The problem at this site was to cover exposed grease without stranding the charges around it. The target, catalytic subunit A of a bacterial V-type sodium ATPase, presented a methionine-rich helix bordered by glutamates, an arginine and polar loops. The binder was a helical miniprotein of 94 residues.

Target sequence: MTSAFKDKDKGQKMMQLTQEAMSLLEQEAGLAEIVRLVGSDAISPADRMVLQTSKSIREDYLHQNAFHEVDTYASMEKQYEMLNNILYFHQKGLDAIQNGADTENIFKLTVRNDIAQSKFVPEEQIDKIIGIRNTINEQFKAQFTGAQNA

Starting binder: MEEEFERLIERFIPQFSEDQRDEVIEILEDTFEEVKEEDPEYLEEIVYHYNYYLDRLSDDYLEDIARLFILQLGGYSDRLEDVNEIMRRLLRRR

All structures and outcomes here came from computer prediction, and none was measured at the bench. Each candidate was compared with the reference, meaning the best design up to that point, and every mutation was in the binder.

## Candidate 1: R67K and R92Y

The binder's Arg67 rested on target Leu62 and hydrogen-bonded to its backbone, while Arg92 only grazed target Ala66. Together, the mutations were predicted to be neutral. Lys67 reproduced both of the arginine's interactions, as another long, basic side chain reasonably could. Tyr92 reached target Phe67, but with no net benefit.

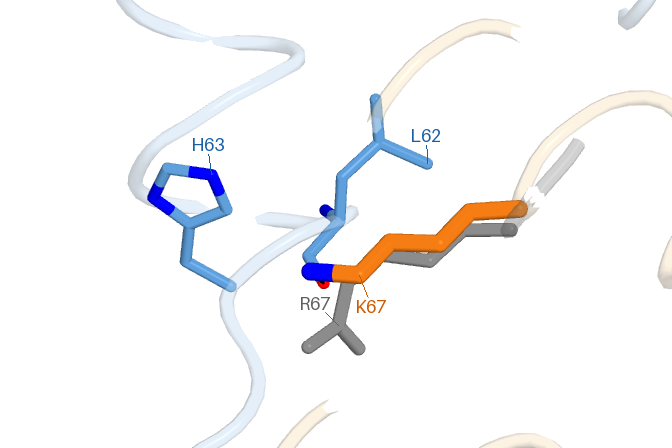
R67K beside target Leu62 and His63, with the old side chain in gray, the new one in orange and target residues in blue. Each close-up shows one of several predicted models, with close polar atoms joined by dashes; only those that persist from model to model count as bonds in the text.

## Candidate 2: Y61E

The binder's Tyr61 lay across target Leu25 and Ala29, hydrogen-bonding to Glu28 and the Ala29 backbone. With glutamate there, the design was far less likely to bind, by the model. No reliable pose emerged, so the new contacts were unknown. Plausibly, the mutation both stripped the cover from a hydrophobic patch and brought a negative charge close to Glu28.

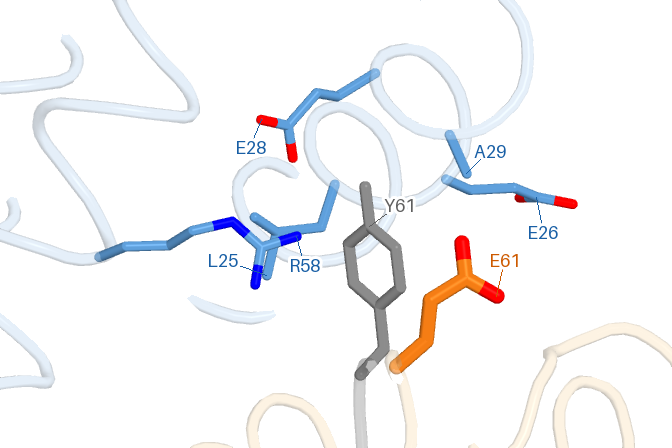
Y61E with target Leu25, Glu26, Glu28, Ala29 and Arg58.

## Candidate 3: R67F

This mutation put an aromatic ring in place of the arginine that held target Leu62 by both packing and a backbone hydrogen bond. The model saw essentially no difference. Phe67 kept the packing without the bond, while binder Asp64 gained contact with target Leu25, and binder Tyr76 with target Phe5 and Gly11. The bond appeared dispensable, or else these gains offset it.

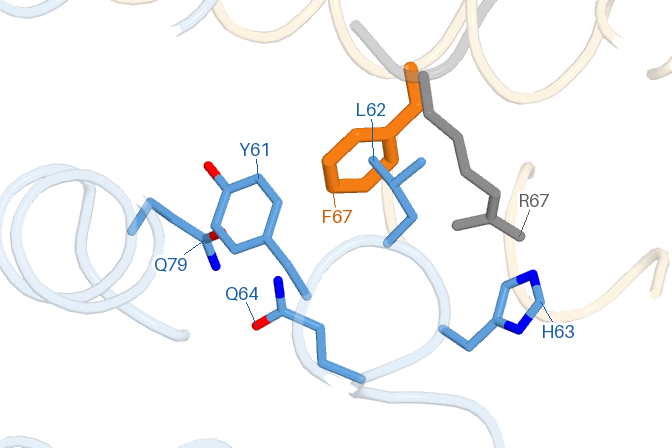
R67F among target Tyr61, Leu62, His63, Gln64 and Gln79.

## Candidate 4: Q72Y, L80Q and L91V

In the reference, Gln72 hydrogen-bonded to target Thr18, Leu80 touched target Ala4 and Met76, and Leu91 met target His63 and Gln64. The trio came out level in silico. Tyr72 leaned on target Met15, Gln80 met target Tyr73, and Val91 had no lasting partner. Binder Tyr42 and Ile46 gained contacts, but binder Arg94 approached the like charge of target Arg58. Gains and losses may have cancelled.

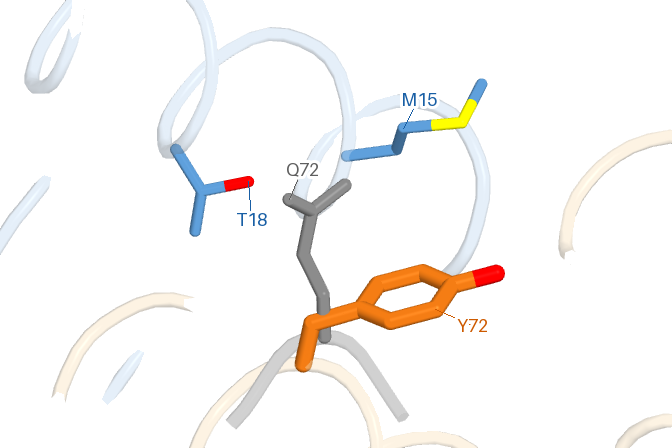
Q72Y next to target Met15 and Thr18.

## Candidate 5: L57D and D78M

Both positions were in binder loops, where Leu57 sat against target Glu26 and Asp78 had no consistent partner. This candidate underperformed in silico. The pose shifted, and neither new residue held a stable contact. I would suspect Asp57, which traded packing for a carboxylate near an acidic stretch of the target, although the two mutations were not separated.

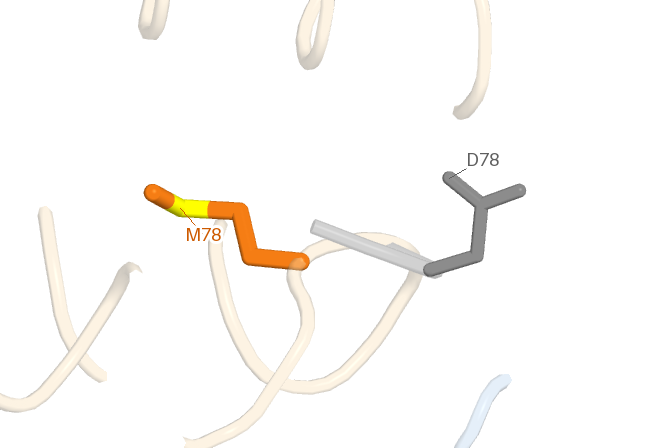
D78M, with the old binder overlaid on the new pose and no target residue near enough to draw.

## Candidate 6: R67W, D78L and N84Q

Arg67 engaged target Leu62, Asp78 was free, and Asn84 touched target Tyr73 while hydrogen-bonding to Gln79 and the Ala74 backbone. The combination was predicted to be deleterious. Trp67 retained only the packing, Leu78 reached target Thr2, and Gln84 kept just the Ala74 bond. Lost polar contacts might have contributed, but phenylalanine had already dropped the bond at position 67 harmlessly, and no single culprit could be assigned.

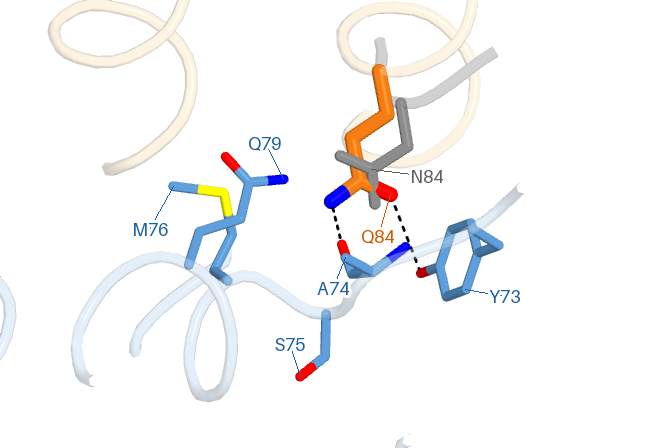
N84Q near target Tyr73, Ala74, Ser75, Met76 and Gln79.

## Candidate 7: H49M and N84R

His49, on the binder's third helix, only skimmed target Gln19, whereas Asn84 had its contacts with target Tyr73, Ala74 and Gln79. The pair outperformed the reference in silico and was carried forward.

Met49 settled against target Met15 and Gln19, while Arg84 merely brushed Gln64 and Ala74. Binder Ile46, Tyr61 and Tyr76 gained packing against target Met15, Glu28 and Phe5, respectively, and binder Gln72 lost its bond to Thr18. Better coverage of Met15 by a flexible, nonpolar side chain was a plausible explanation, though neither mutation was tested alone. Evidently the Asn84 hydrogen bonds were not essential.

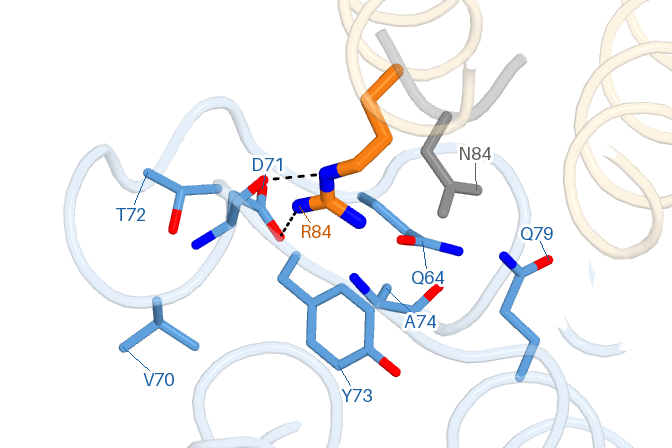
N84R with target Gln64, Val70, Asp71, Thr72, Tyr73, Ala74 and Gln79.

## Candidate 8: E45D

The binder's Glu45 made only glancing contact with target Met15. Shortening it by one methylene was predicted to be neutral. Asp45 sat more closely against Met15, but a short, charged side chain probably had little hydrophobic surface to offer a methionine.

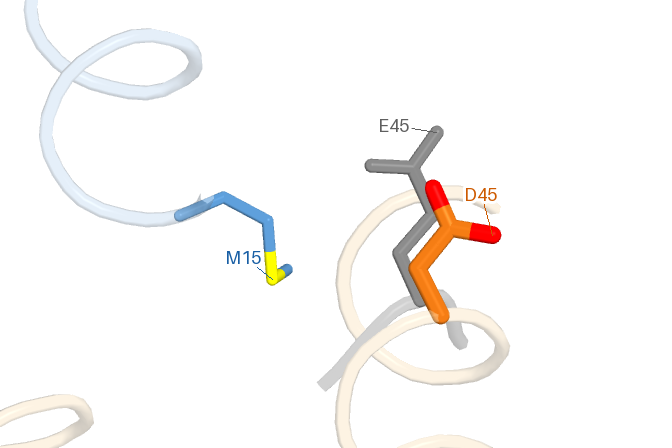
E45D alongside target Met15.

## Candidate 9: Y42W and Y61R

Binder Tyr42 covered target Gly11 and Met15, and binder Tyr61 spanned Leu25, Glu28 and Ala29 with its two hydrogen bonds. Replacing both left the design less likely to bind, by the model.

Trp42 kept only Met15. Arg61 still touched Leu25 and Ala29 and formed a salt bridge with Glu28, but it lost the backbone bond and came close to target Arg58. Binder Arg56 also lost its salt bridge to Glu26, despite new contacts from binder Leu68 and Gln72. Taken with Y61E, this suggested that a neutral ring suited the mixed-charge patch better than either charge, although Trp42 may have shared the blame.

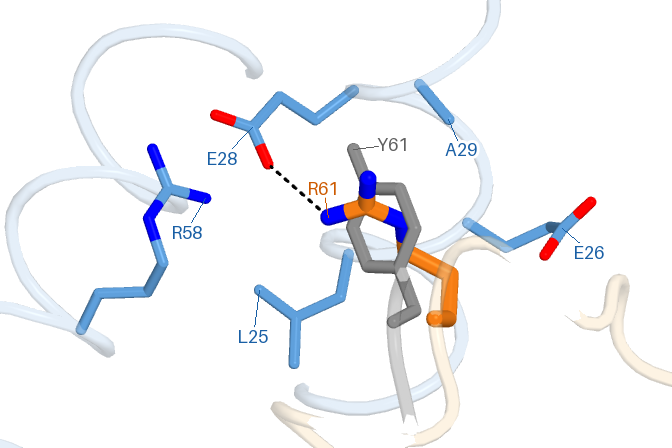
Y61R facing target Leu25, Glu26, Glu28, Ala29 and Arg58.

## Candidate 10: L57Y

Here the loop leucine that rested against target Glu26 became an aromatic residue. The result underperformed in silico. Tyr57 nevertheless touched both Glu26 and Met22, and binder Glu38 picked up target Met1. The contacts did not explain the loss; perhaps the ring was awkwardly large for this loop.

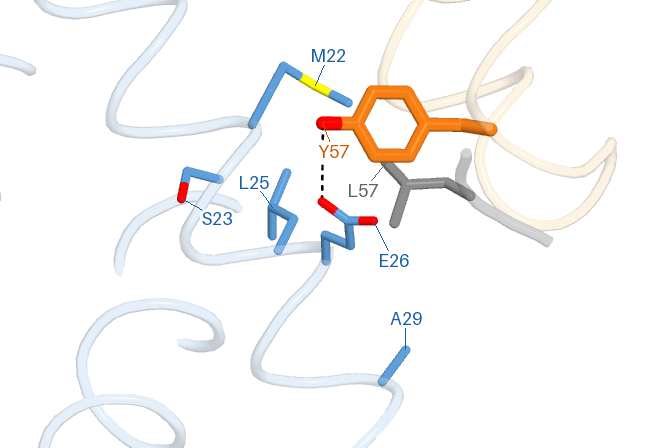
L57Y with target Met22, Ser23, Leu25, Glu26 and Ala29.

## Candidate 11: Y50F

Tyr50, in the binder's third helix, lay against target Thr18 and Met22. Removing its hydroxyl was predicted to be beneficial, and this design became the reference.

Phe50 kept both partners. Binder Gln72 exchanged packing against Thr18 for a restored hydrogen bond to it, and binder Glu45 closed on Met15. The hydroxyl had made no hydrogen bond to the target, so phenylalanine probably supplied the same ring without the cost of pulling a polar group out of water.

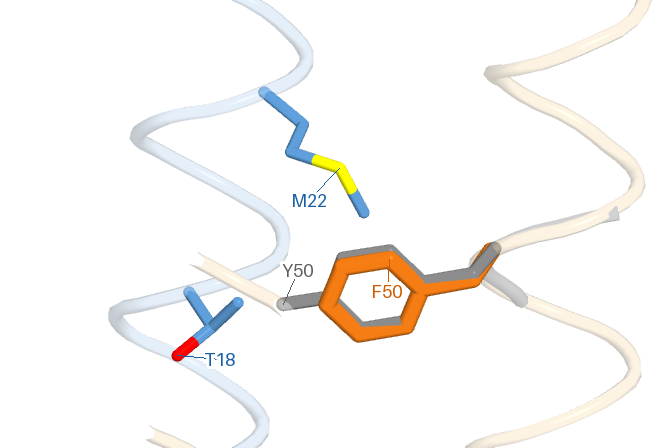
Y50F against target Thr18 and Met22.

## Candidate 12: I46M, S58P and G75V

Binder Ile46 contacted target Met15, Ser58 had no regular partner, and Gly75 scarcely reached target Ala4 and Met76. By the model, the triple mutant was more likely to bind, and all three mutations were kept.

Met46 stayed on Met15, Pro58 met target Ala29, and Val75 nestled against target Phe5 and Met76. Binder Arg67 also regained its bond to the Leu62 backbone. The design appeared to add nonpolar contact at both ends of the binder's fourth helix, and proline may have stiffened its loop. The individual contributions remained unresolved.

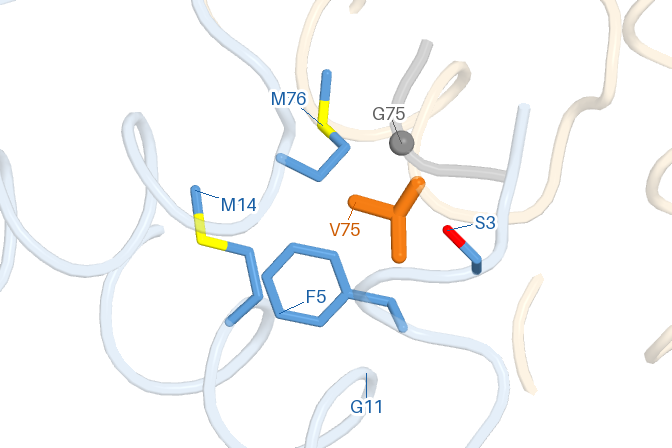
G75V among target Ser3, Phe5, Gly11, Met14 and Met76.

## Candidate 13: Y76R

The binder's loop residue Tyr76 leaned on target Phe5. Swapping in arginine made no appreciable difference in silico. Arg76 only brushed target Ser3, Phe5, Lys6 and Lys8, and binder Arg67 lost its backbone bond. With Val75 already covering Phe5, the tyrosine may have been redundant.

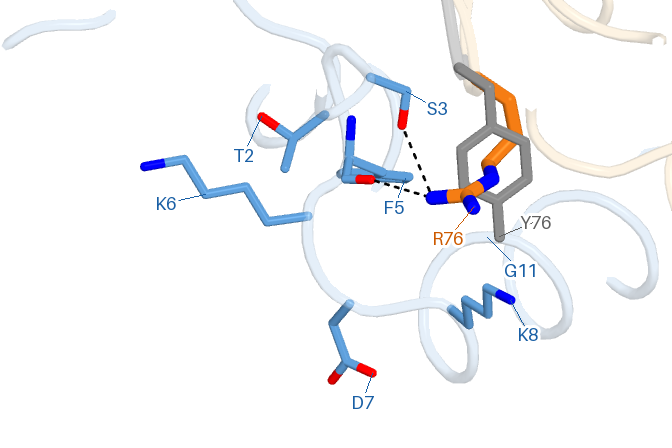
Y76R near target Thr2, Ser3, Phe5, Lys6, Asp7, Lys8 and Gly11.

## Candidate 14: E63D

Glu63, on the binder's fourth helix, just grazed target His63. The shorter acid was predicted to be neutral. Asp63 made no persistent contact, consistent with a marginal position that had little to lose.

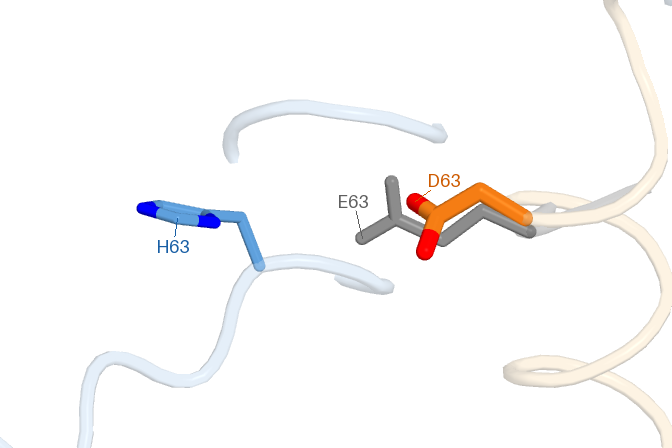
E63D and target His63.

## Candidate 15: E45A and R56K

Binder Glu45 now hydrogen-bonded to target Gln12 and touched Met15, while Arg56 lay against target Glu26 in a salt bridge. The candidate roughly matched the reference in silico. Ala45 lost the bond and most of its Met15 contact, but Lys56 preserved the salt bridge. Binder Tyr76 and Asp78 both engaged target Lys6, the latter through a salt bridge. Position 45 again looked forgiving, though those additions could have masked a cost.

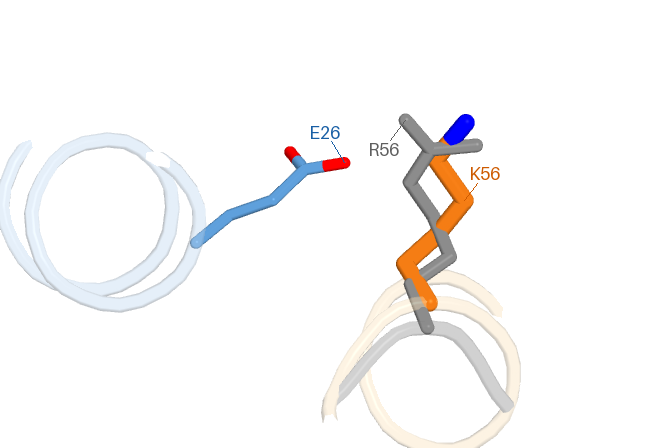
R56K opposite target Glu26.

## Candidate 16: L57V and E63D

Leu57 rested on target Glu26, and Glu63 sat at the fringe of target His63. This pair was about as likely to bind as the reference, by the model. Val57 held the Glu26 contact and Asp63 remained marginal. Binder Met49 gained target Met22, while Arg56 lost its salt bridge. Set beside aspartate and tyrosine, valine suggested that position 57 preferred a modest aliphatic side chain.

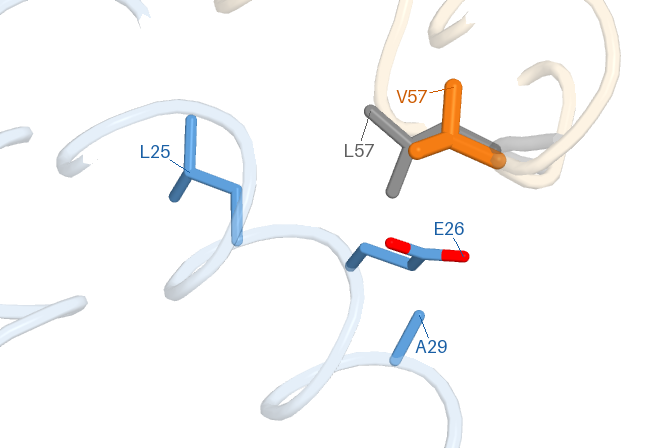
L57V with target Leu25, Glu26 and Ala29.

## Candidate 17: E63D, L71N and D82E

Of these binder residues, Leu71 sat against the target's Tyr61, Glu63 skimmed target His63, and Asp82 had no steady partner. The set was predicted to be neutral. Asn71 hydrogen-bonded to target Tyr61 and Gln79, while the two acids stayed peripheral. The new bonds apparently made up for the lost hydrophobic contact.

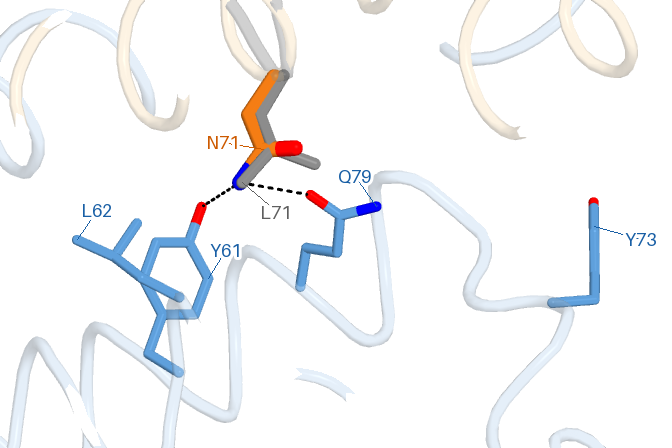
L71N among target Tyr61, Leu62, Tyr73 and Gln79.

## The overall best design

Candidate 12 was the best design, carrying I46M, H49M, Y50F, S58P, G75V and N84R. It outperformed the starting binder by a wide margin in silico, with a confidently predicted interface.

Final binder: MEEEFERLIERFIPQFSEDQRDEVIEILEDTFEEVKEEDPEYLEEMVYMFNYYLDRLPDDYLEDIARLFILQLGVYSDRLEDVREIMRRLLRRR

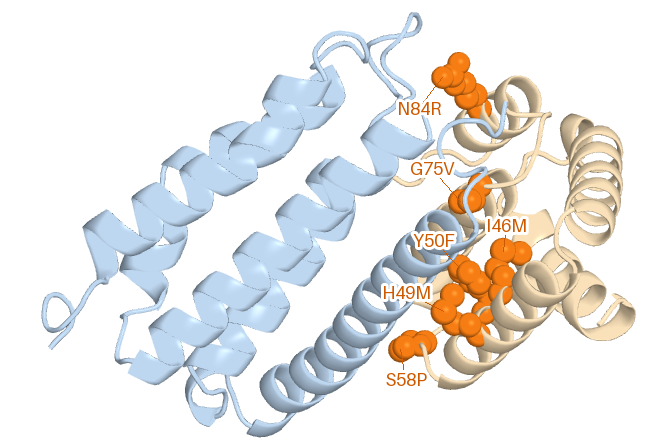
The final complex, with the target in pale blue, the binder in pale orange and side chains that differ from the start as orange spheres.

## What this target wanted

The predictions favored nonpolar cover for the target's Met15, Thr18 and Met22. Binder Tyr42, Met46 and Met49 surrounded Met15, while Phe50, Tyr53, Ile65 and Leu68 gathered around Met22. Phenylalanine over tyrosine at position 50 was the only gain traced to a single mutation. Pro58 and Val75, adopted together with Met46, extended the cover to target Ala29, Phe5 and Met76.

At the acidic end of the target helix, the model favored tyrosine at binder position 61, combining a ring with hydrogen bonding, and leucine or valine at 57. Either arginine or lysine served at 56, opposite Glu26. Binder positions 45, 63, 67, 71 and 76 tolerated substitutions with no predicted gain.

The clearest things to avoid were glutamate at binder position 61 and tyrosine at 57. Arginine at 61, aspartate at 57 and hydrophobic residues at 78 were also suspect, though they appeared only alongside other mutations. Extra contacts alone did not ensure better predicted binding.